A surface that mixes acidic side chains with aromatic rings poses a double problem: a binder must cover the rings without leaving nearby carboxylates stripped of water and unpartnered. The site studied here, on a gamma-glutamylcyclotransferase family protein from Spirosomataceae, presented such a mixture, much of it on loops. The binder was a 117-residue nanobody. Every structure and binding outcome below came from computation, and nothing was measured.

Target sequence: MEKLYNLFTYGTLMQGFDNPYARKLRLSANYIGKGYFNGKLFRVEWYPGALYEPDAPTRVHGEIYQLNSLEILNELDEYEDVLEDEAASLYVRKVVPVRCSQELVRDSQEVIIPCWAYLYNQPVTDLPLIENGYFKTTP

Starting nanobody: EVQLVESGGGLVQPGGSLRLSCAASGGDSSLSYNGWFRQAPGKEREFVAAIRAGVDYTAYADSVKGRFTISADNSKNTAYLQMNSLKPEDTAVYYCAKLKGPRRYDWGQGTLVTVSS

Here is the predicted structure of the unmutated complex.
């Protein structure tokens, strides 16, 4: 089983967020670029939550990092409230196919990169959908 | 260690207004991300509003959108919640929070808001 060093972030771990875990990620990984996966992005209070849904007409946009070490995943799991009891966890860490947006709308140049992602693991029934799939990170 | 002190709570009639303040001091008193939560008697604490200081980013719970306005003064390390058109269901203890991550907060002690005739 090969280890996976790619991480996709779509929320408060992206560039432009100033918290200790986002800062540590930037110091412990190489930024690869922007990408997306098919799914739905919701607003959960002040942070977002995404579901991976390969047949969804919507996308979840974010940033791809190549981790220098898998050790940081233990700290990020804590940040995202990933628990031993999966049902109680706020997020679960899963592998998703991320499409790299380095060259937009270029079939011959689109690359699919398997990445770890923190998927929201609580009910979304009454949460607002972020239809364009971008969590706002305005400076 | 950072300390958050809320003020401005009190008794107000339905339709009235109150302005809450949250002053940060000590430790890391920066309010880079801050917000307000509230807890009514017998209920779980719920999100009210959040702001990222220094940029144009705000978020509101649907139940308060259009009636409440969050703001911040970076030079004073102070956040504000302007509450207009208050309803009895807005009665709660209001808590200021420094937002460090999902479910990772530094909390103030709270200020009581009672909306009653």
């Amino acid at each position: 089983m090969e280890k996976l060093y790619n991480l996709f972030t779509y929320g408060t771990l992206m560039q432009g967020f100033d918290n200790p875990y986002a800062r540590k990620l930037r110091l412990s990984a190489n930024y690869i670029g922007k990408g997306y996966f098919n799914g739905k992005l919701f607003r959960v209070e002040w942070y977002p939550g995404a579901l991976y849904e390969p047949d969804a007409p919507t996308r979840v946009h974010g940033e791809i990092y190549q981790l220098n070490s898998l050790e940081i995943l233990n700290e990020l799991d804590e940040y995202e409230d990933v628990l031993e009891d999966e049902a109680a966890s706020l997020y679960v860490r899963k592998v998703v196919p991320v499409r790299c947006s380095q060259e937009l709308v270029r079939d011959s140049q689109e690359v699919i990169i398997p990445c770890w992602a923190y998927l929201y693991n609580q009910p979304v029934t009454d949460l607002p959908l972020i239809e364009n799939g971008y969590f706002k990170t305005t400076p | 260690e950072v300390q958050l002190v809320e003020s401005g709570g009190g008794l107000v009639q339905p339709g009235g207004s109150l302005r809450l303040s949250c002053a940060a001091s000590g430790g890391d008193s920066s309010l880079s991300y801050n917000g307000w939560f509230r807890q009514a008697p017998g209920k779980e604490r719920e999100f009210v509003a959040a702001i990222r200081a220094g940029v144009d980013y705000t978020a509101y719970a649907d139940s308060v959108k259009g009636r409440f306005t969050i703001s911040a003064d970076n030079s004073k390390n102070t956040a504000y919640l302007q509450m207009n058109s208050l309803k009895p269901e807005d009665t709660a203890v209001y808590y200021c929070a420094k937002l460090k991550g999902p479910r990772r907060y530094d909390w103030g002690q709270g200020t009581l808001v009672t909306v009653s005739s």

Residues are numbered sequentially along each chain, without an antibody numbering scheme. In the starting model, the binder's framework F47, CDR2 residues A50, Y57 and A59, and CDR3 residues L99 and Y105 gathered around target W46. Binder P102 lay against target Y47, Y79 and Y91, while binder R103 and R104 formed salt bridges with target D81 and E78, respectively. The starting sequence served as the first working design.

## Variant 1: K100R

Binder K100, in CDR3, only grazed target Y79. With arginine in its place, predicted binding was unchanged. The new side chain brushed target Y21 and Y79, so one peripheral positive charge seemed to do as well as another. The working design kept lysine.

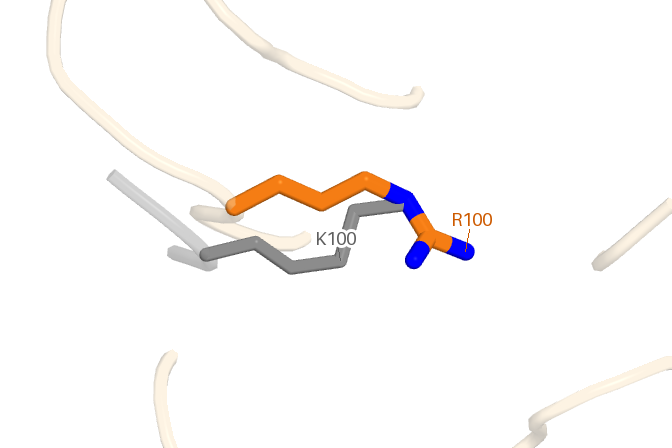
K100R, with no target residue near enough to draw; close-ups show the old side chain in gray, the new one in orange and target residues in blue. Only one of the repeated predictions is pictured each time, with dashes for its possible hydrogen bonds; only those that persist from model to model count as bonds in the text.

## Variant 2: R52Q

In CDR2, R52 hydrogen-bonded to the backbone of target G16. The glutamine variant outperformed the working design in silico by a large margin. Q52 packed against target D18 and bonded to its backbone. Binder Y33 also gained contact with target N19, and binder P102 with target W46 and L90. The shorter, neutral amide may have suited this loop's backbone while letting the rest of the nanobody settle closer. R52Q was carried forward.

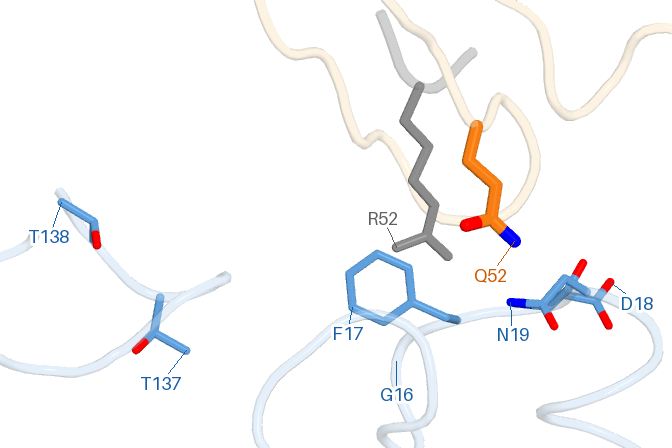
R52Q beside target G16, F17, D18 and N19.

## Variant 3: R103E

Besides its salt bridge, CDR3 residue R103 packed against target D81 and L90 and now bonded to the backbone of target A88. Reversing its charge reduced predicted binding. E103 kept the L90 contact and hydrogen-bonded to target Y47, but lost the salt bridge and sat near target E45. Trading attraction for repulsion probably outweighed the new bond, and arginine stayed.

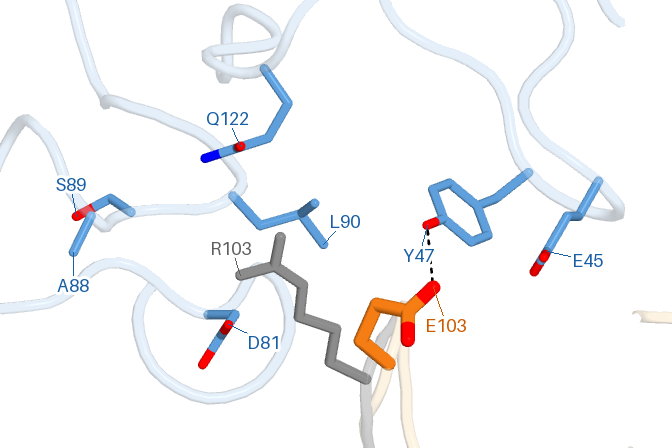
R103E among target E45, Y47, D81, A88 and L90.

## Variant 4: Y105E

Y105, in CDR3, both packed against target W46 and hydrogen-bonded to it. Glutamate here was predicted to destabilize the complex. It made neither interaction and brought a negative charge close to target E45. Binder Y33 also lost its contact with target N19, as did binder A59 with W46. Ring loss and repulsion could both have contributed. The substitution was discarded.

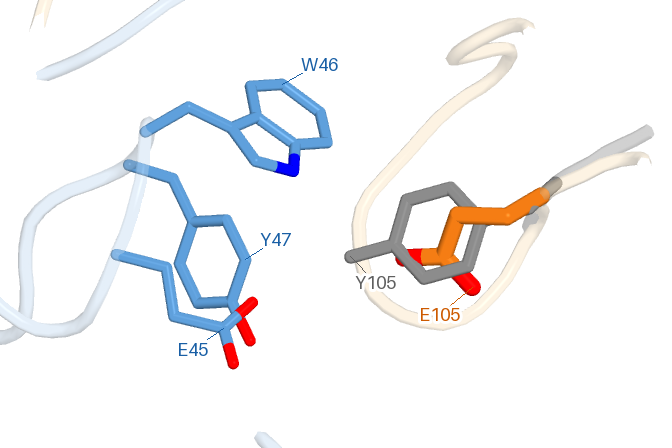
Y105E with target E45, W46 and Y47.

## Variant 5: L99I

CDR3 residue L99 rested against target W46. Exchanging it for its isomer isoleucine improved predicted binding. I99 packed against the same ring, and binder R104 gained a hydrogen bond to target Y21. Branching nearer the backbone may have steadied CDR3 while preserving a nonpolar surface for the tryptophan. L99I joined R52Q in the working design.

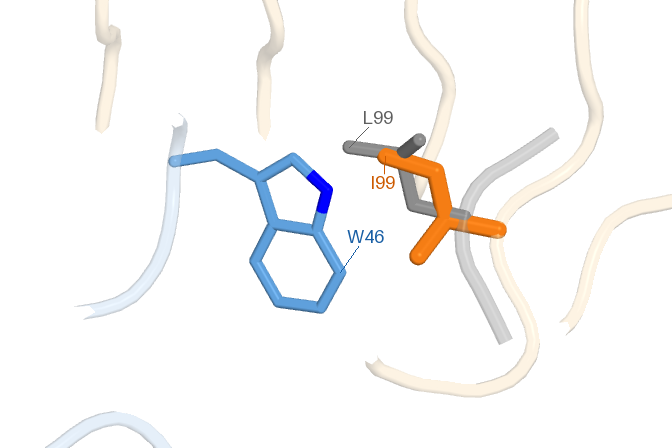
L99I next to target W46.

## Variant 6: Y105N

This substitution put a small, neutral amide in place of the tyrosine that packed and hydrogen-bonded with target W46. The variant underperformed in silico. N105 had no lasting contact with the target, binder R104 lost its links to target Y21 and E78, and binder P102 left target Y91. New contacts from binder Y33 to target Y79 and binder Q52 to target N19 evidently did not compensate. Since a neutral replacement also fell short, charge alone seemed unlikely to explain Y105E. Tyrosine was retained.

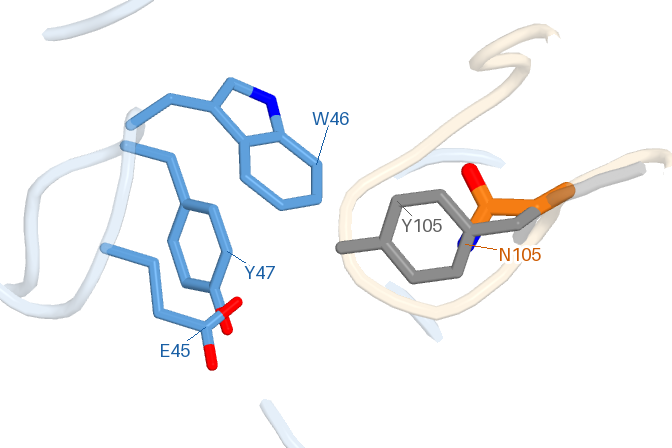
Y105N with target E45, W46 and Y47.

## Variant 7: G101S

G101, in CDR3, made only glancing contact with target W46 and Y79. Serine was predicted to stabilize the complex. It packed against Y79, although the model lost the salt bridge from binder R104 to target E78, along with the packing of binder P102 on target Y91 and binder Y105 on W46. A small side chain may have filled a gap and restricted a flexible loop, but the contacts alone did not explain the net gain. The working design now carried R52Q+L99I+G101S.

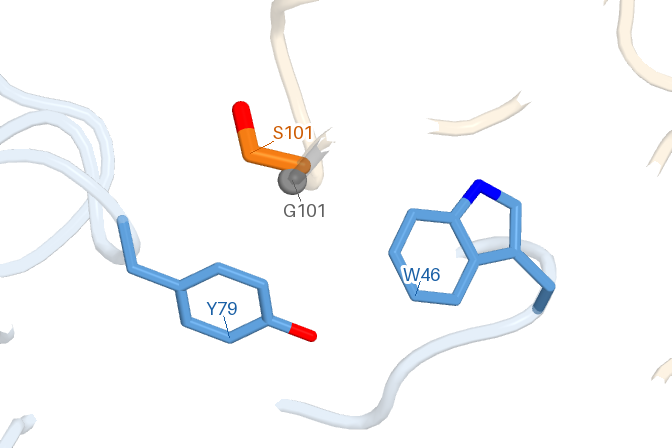
G101S near target W46 and Y79.

## Variant 8: S32N

S32, in CDR1, had no persistent contact with the target. Asparagine left predicted binding about the same. It too stayed clear of the target, which probably explained the indifference, and a new contact between binder Y57 and target T137 brought no evident benefit. Serine remained.

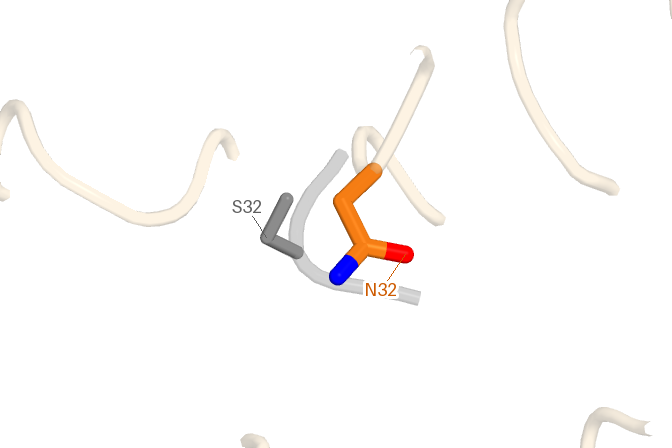
S32N, with no target residue close enough to be drawn.

## Variant 9: V55A

CDR2 residue V55 used its backbone to hydrogen-bond with target K136. The alanine variant performed on a par with the working design in silico. A55 packed against target F17 instead, suggesting that neither the valine side chain nor the K136 bond was essential. The substitution was not adopted.

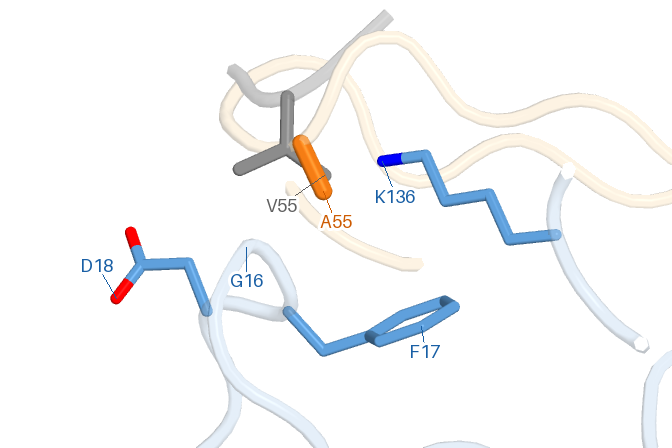
V55A with target G16, F17, D18 and K136.

## Variant 10: I99N

Binder I99, which packed against target W46, was replaced by a polar residue of similar size. Predicted binding was greatly reduced. N99 still lay against W46, but binder R103 lost its packing on target D81, and binder K65 came near the like-charged target R43. Binder Y105 gained a hydrogen bond to target E45. An amide beside the indole ring probably gave up water without a good partner in return, so touching W46 was not enough. Isoleucine stayed.

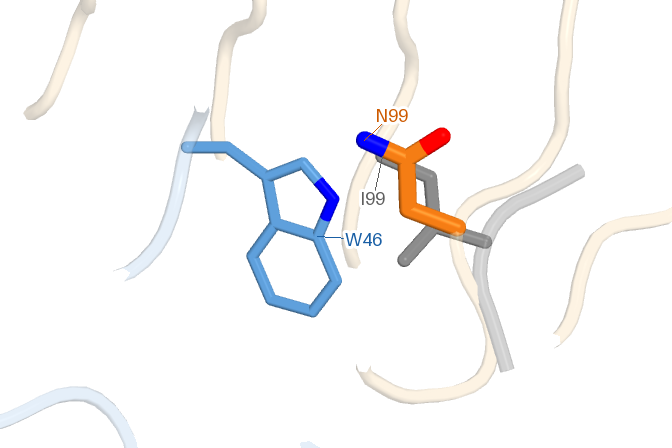
I99N next to target W46.

## Variant 11: V55S

Serine brought a hydroxyl to the CDR2 position where valine's backbone bonded to target K136. Predicted binding was essentially unchanged. S55 only skimmed target G16, and binder K65 again approached target R43. That approach came with no clear penalty here, making it an unlikely main cause of the I99N result. The working design kept valine.

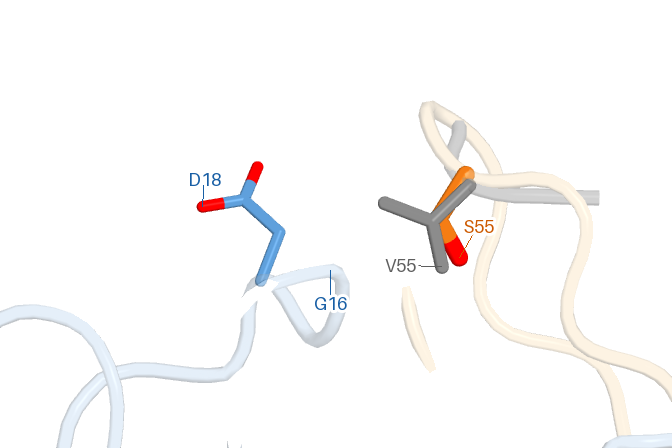
V55S near target G16 and D18.

## Variant 12: R103I

A branched hydrocarbon replaced the arginine that paired with target D81, packed on L90 and bonded to the A88 backbone. This was predicted to destabilize the complex. I103 kept only the packing against D81, while binder Y105 regained its packing on target W46. No repelling charge had been introduced, so losing arginine's own interactions appeared costly in itself. The substitution was dropped.

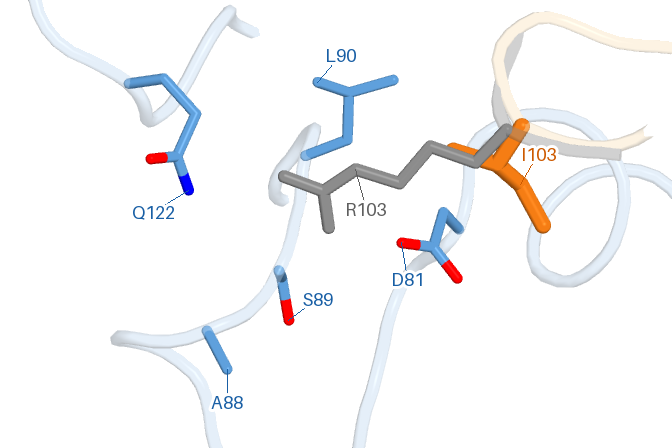
R103I among target D81, A88, S89 and L90.

## Variant 13: I99R

Arginine introduced a long, charged side chain where binder I99 met target W46. The variant underperformed severely in silico. Its placement on the target was too uncertain for contacts to be interpreted. Taken with I99N, the result suggested that this position needed a compact nonpolar residue, despite the acidic groups elsewhere in the site. The working design was unaltered.

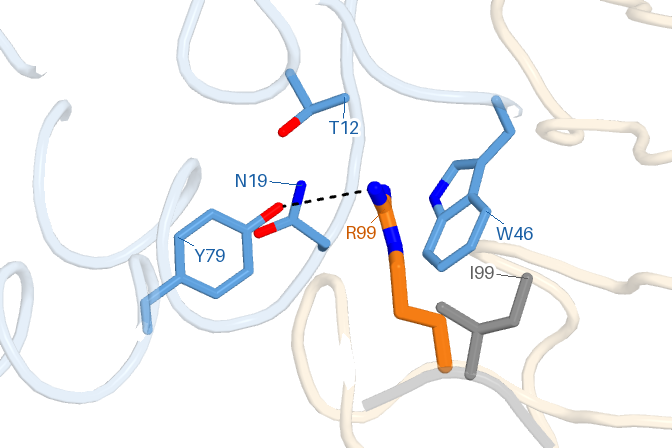
I99R with target T12, N19, W46 and Y79.

## Variant 14: S101L

Binder S101, packed against target Y79, was enlarged to leucine. Predicted binding was sharply reduced. L101 reached both Y21 and Y79 of the target, but binder R104 lost its bond to Y21 and binder R103 its packing on target D81. Binder F37 and Y105 picked up contacts with target E45. The space apparently accommodated serine, whereas leucine's bulk may have pushed CDR3 out of position. Serine was kept.

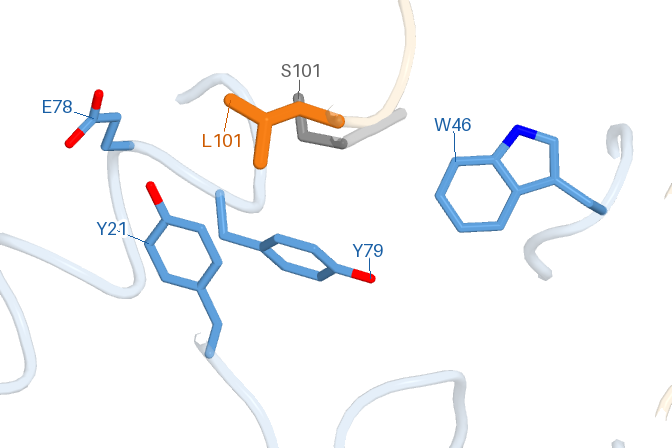
S101L among target Y21, W46, E78 and Y79.

## Variant 15: R103Y

Tyrosine offered a ring and a hydroxyl in place of the arginine that engaged target D81, A88 and L90. The predicted destabilization was large. Y103 still packed against D81 and L90, but made neither the salt bridge nor the backbone hydrogen bond. As with glutamate and isoleucine, packing apparently could not replace those polar interactions, though the contacts did not show why tyrosine cost more. Arginine stayed.

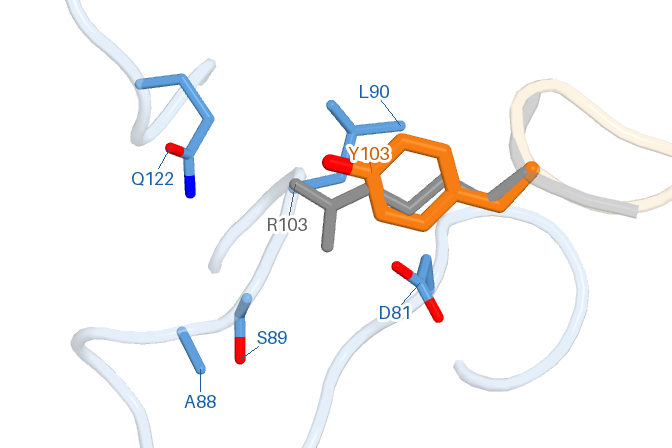
R103Y among target D81, A88, S89 and L90.

## Variant 16: V55W

Tryptophan added considerable bulk at binder V55, whose backbone bonded to target K136. Predicted binding showed no clear change. W55 packed against target G16 and D18 and hydrogen-bonded to D18. With small, polar and large residues all tolerated, this position probably lay at an open edge where added contacts counted for little. Valine was retained.

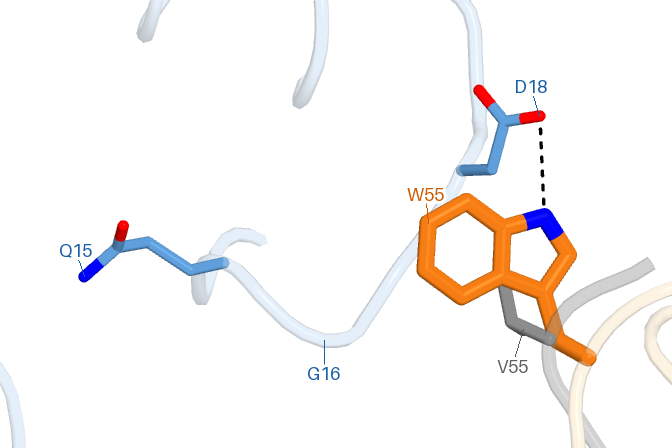
V55W beside target Q15, G16 and D18.

## What the predictions favored

The best design overall was R52Q+L99I+G101S. It far outperformed the starting nanobody in silico, and its interface was predicted with confidence.

Final nanobody: EVQLVESGGGLVQPGGSLRLSCAASGGDSSLSYNGWFRQAPGKEREFVAAIQAGVDYTAYADSVKGRFTISADNSKNTAYLQMNSLKPEDTAVYYCAKIKSPRRYDWGQGTLVTVSS

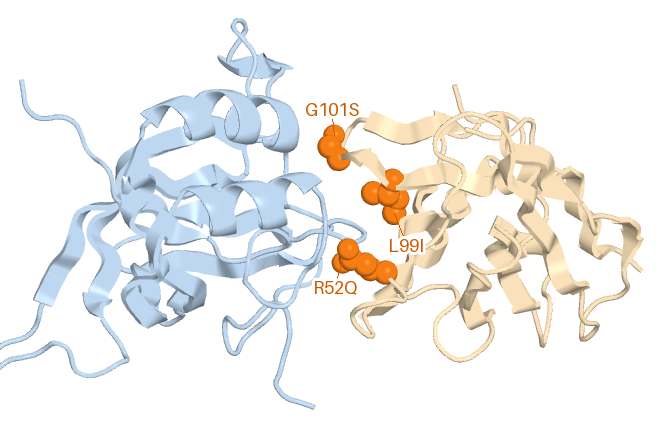
The whole final complex, with the target in pale blue, the binder in pale orange and the side chains that differ from the start as orange spheres.

The predictions favored enclosing target W46 in nonpolar and aromatic groups. Binder Y33, F47, A50, A59, I99 and P102 packed around it, while binder Y57 bonded to its backbone and Y105 also hydrogen-bonded to it. Of the side chains tried, isoleucine served best at binder position 99 and tyrosine at 105. Position 101 favored a small side chain against target Y79, with serine ahead of both glycine and leucine.

Around this core, the models favored specific polar partners: arginine at binder position 103 for target D81 and the A88 backbone, and glutamine at 52 for the target D18 backbone. Binder R104 bonded to target Y21 but was never varied. Binder positions 32, 55 and 100 tolerated the substitutions tried without benefiting from them.

The predictions argued against acidic residues near target E45, polar or charged residues at binder position 99, bulk at 101, and giving up either R103 or Y105.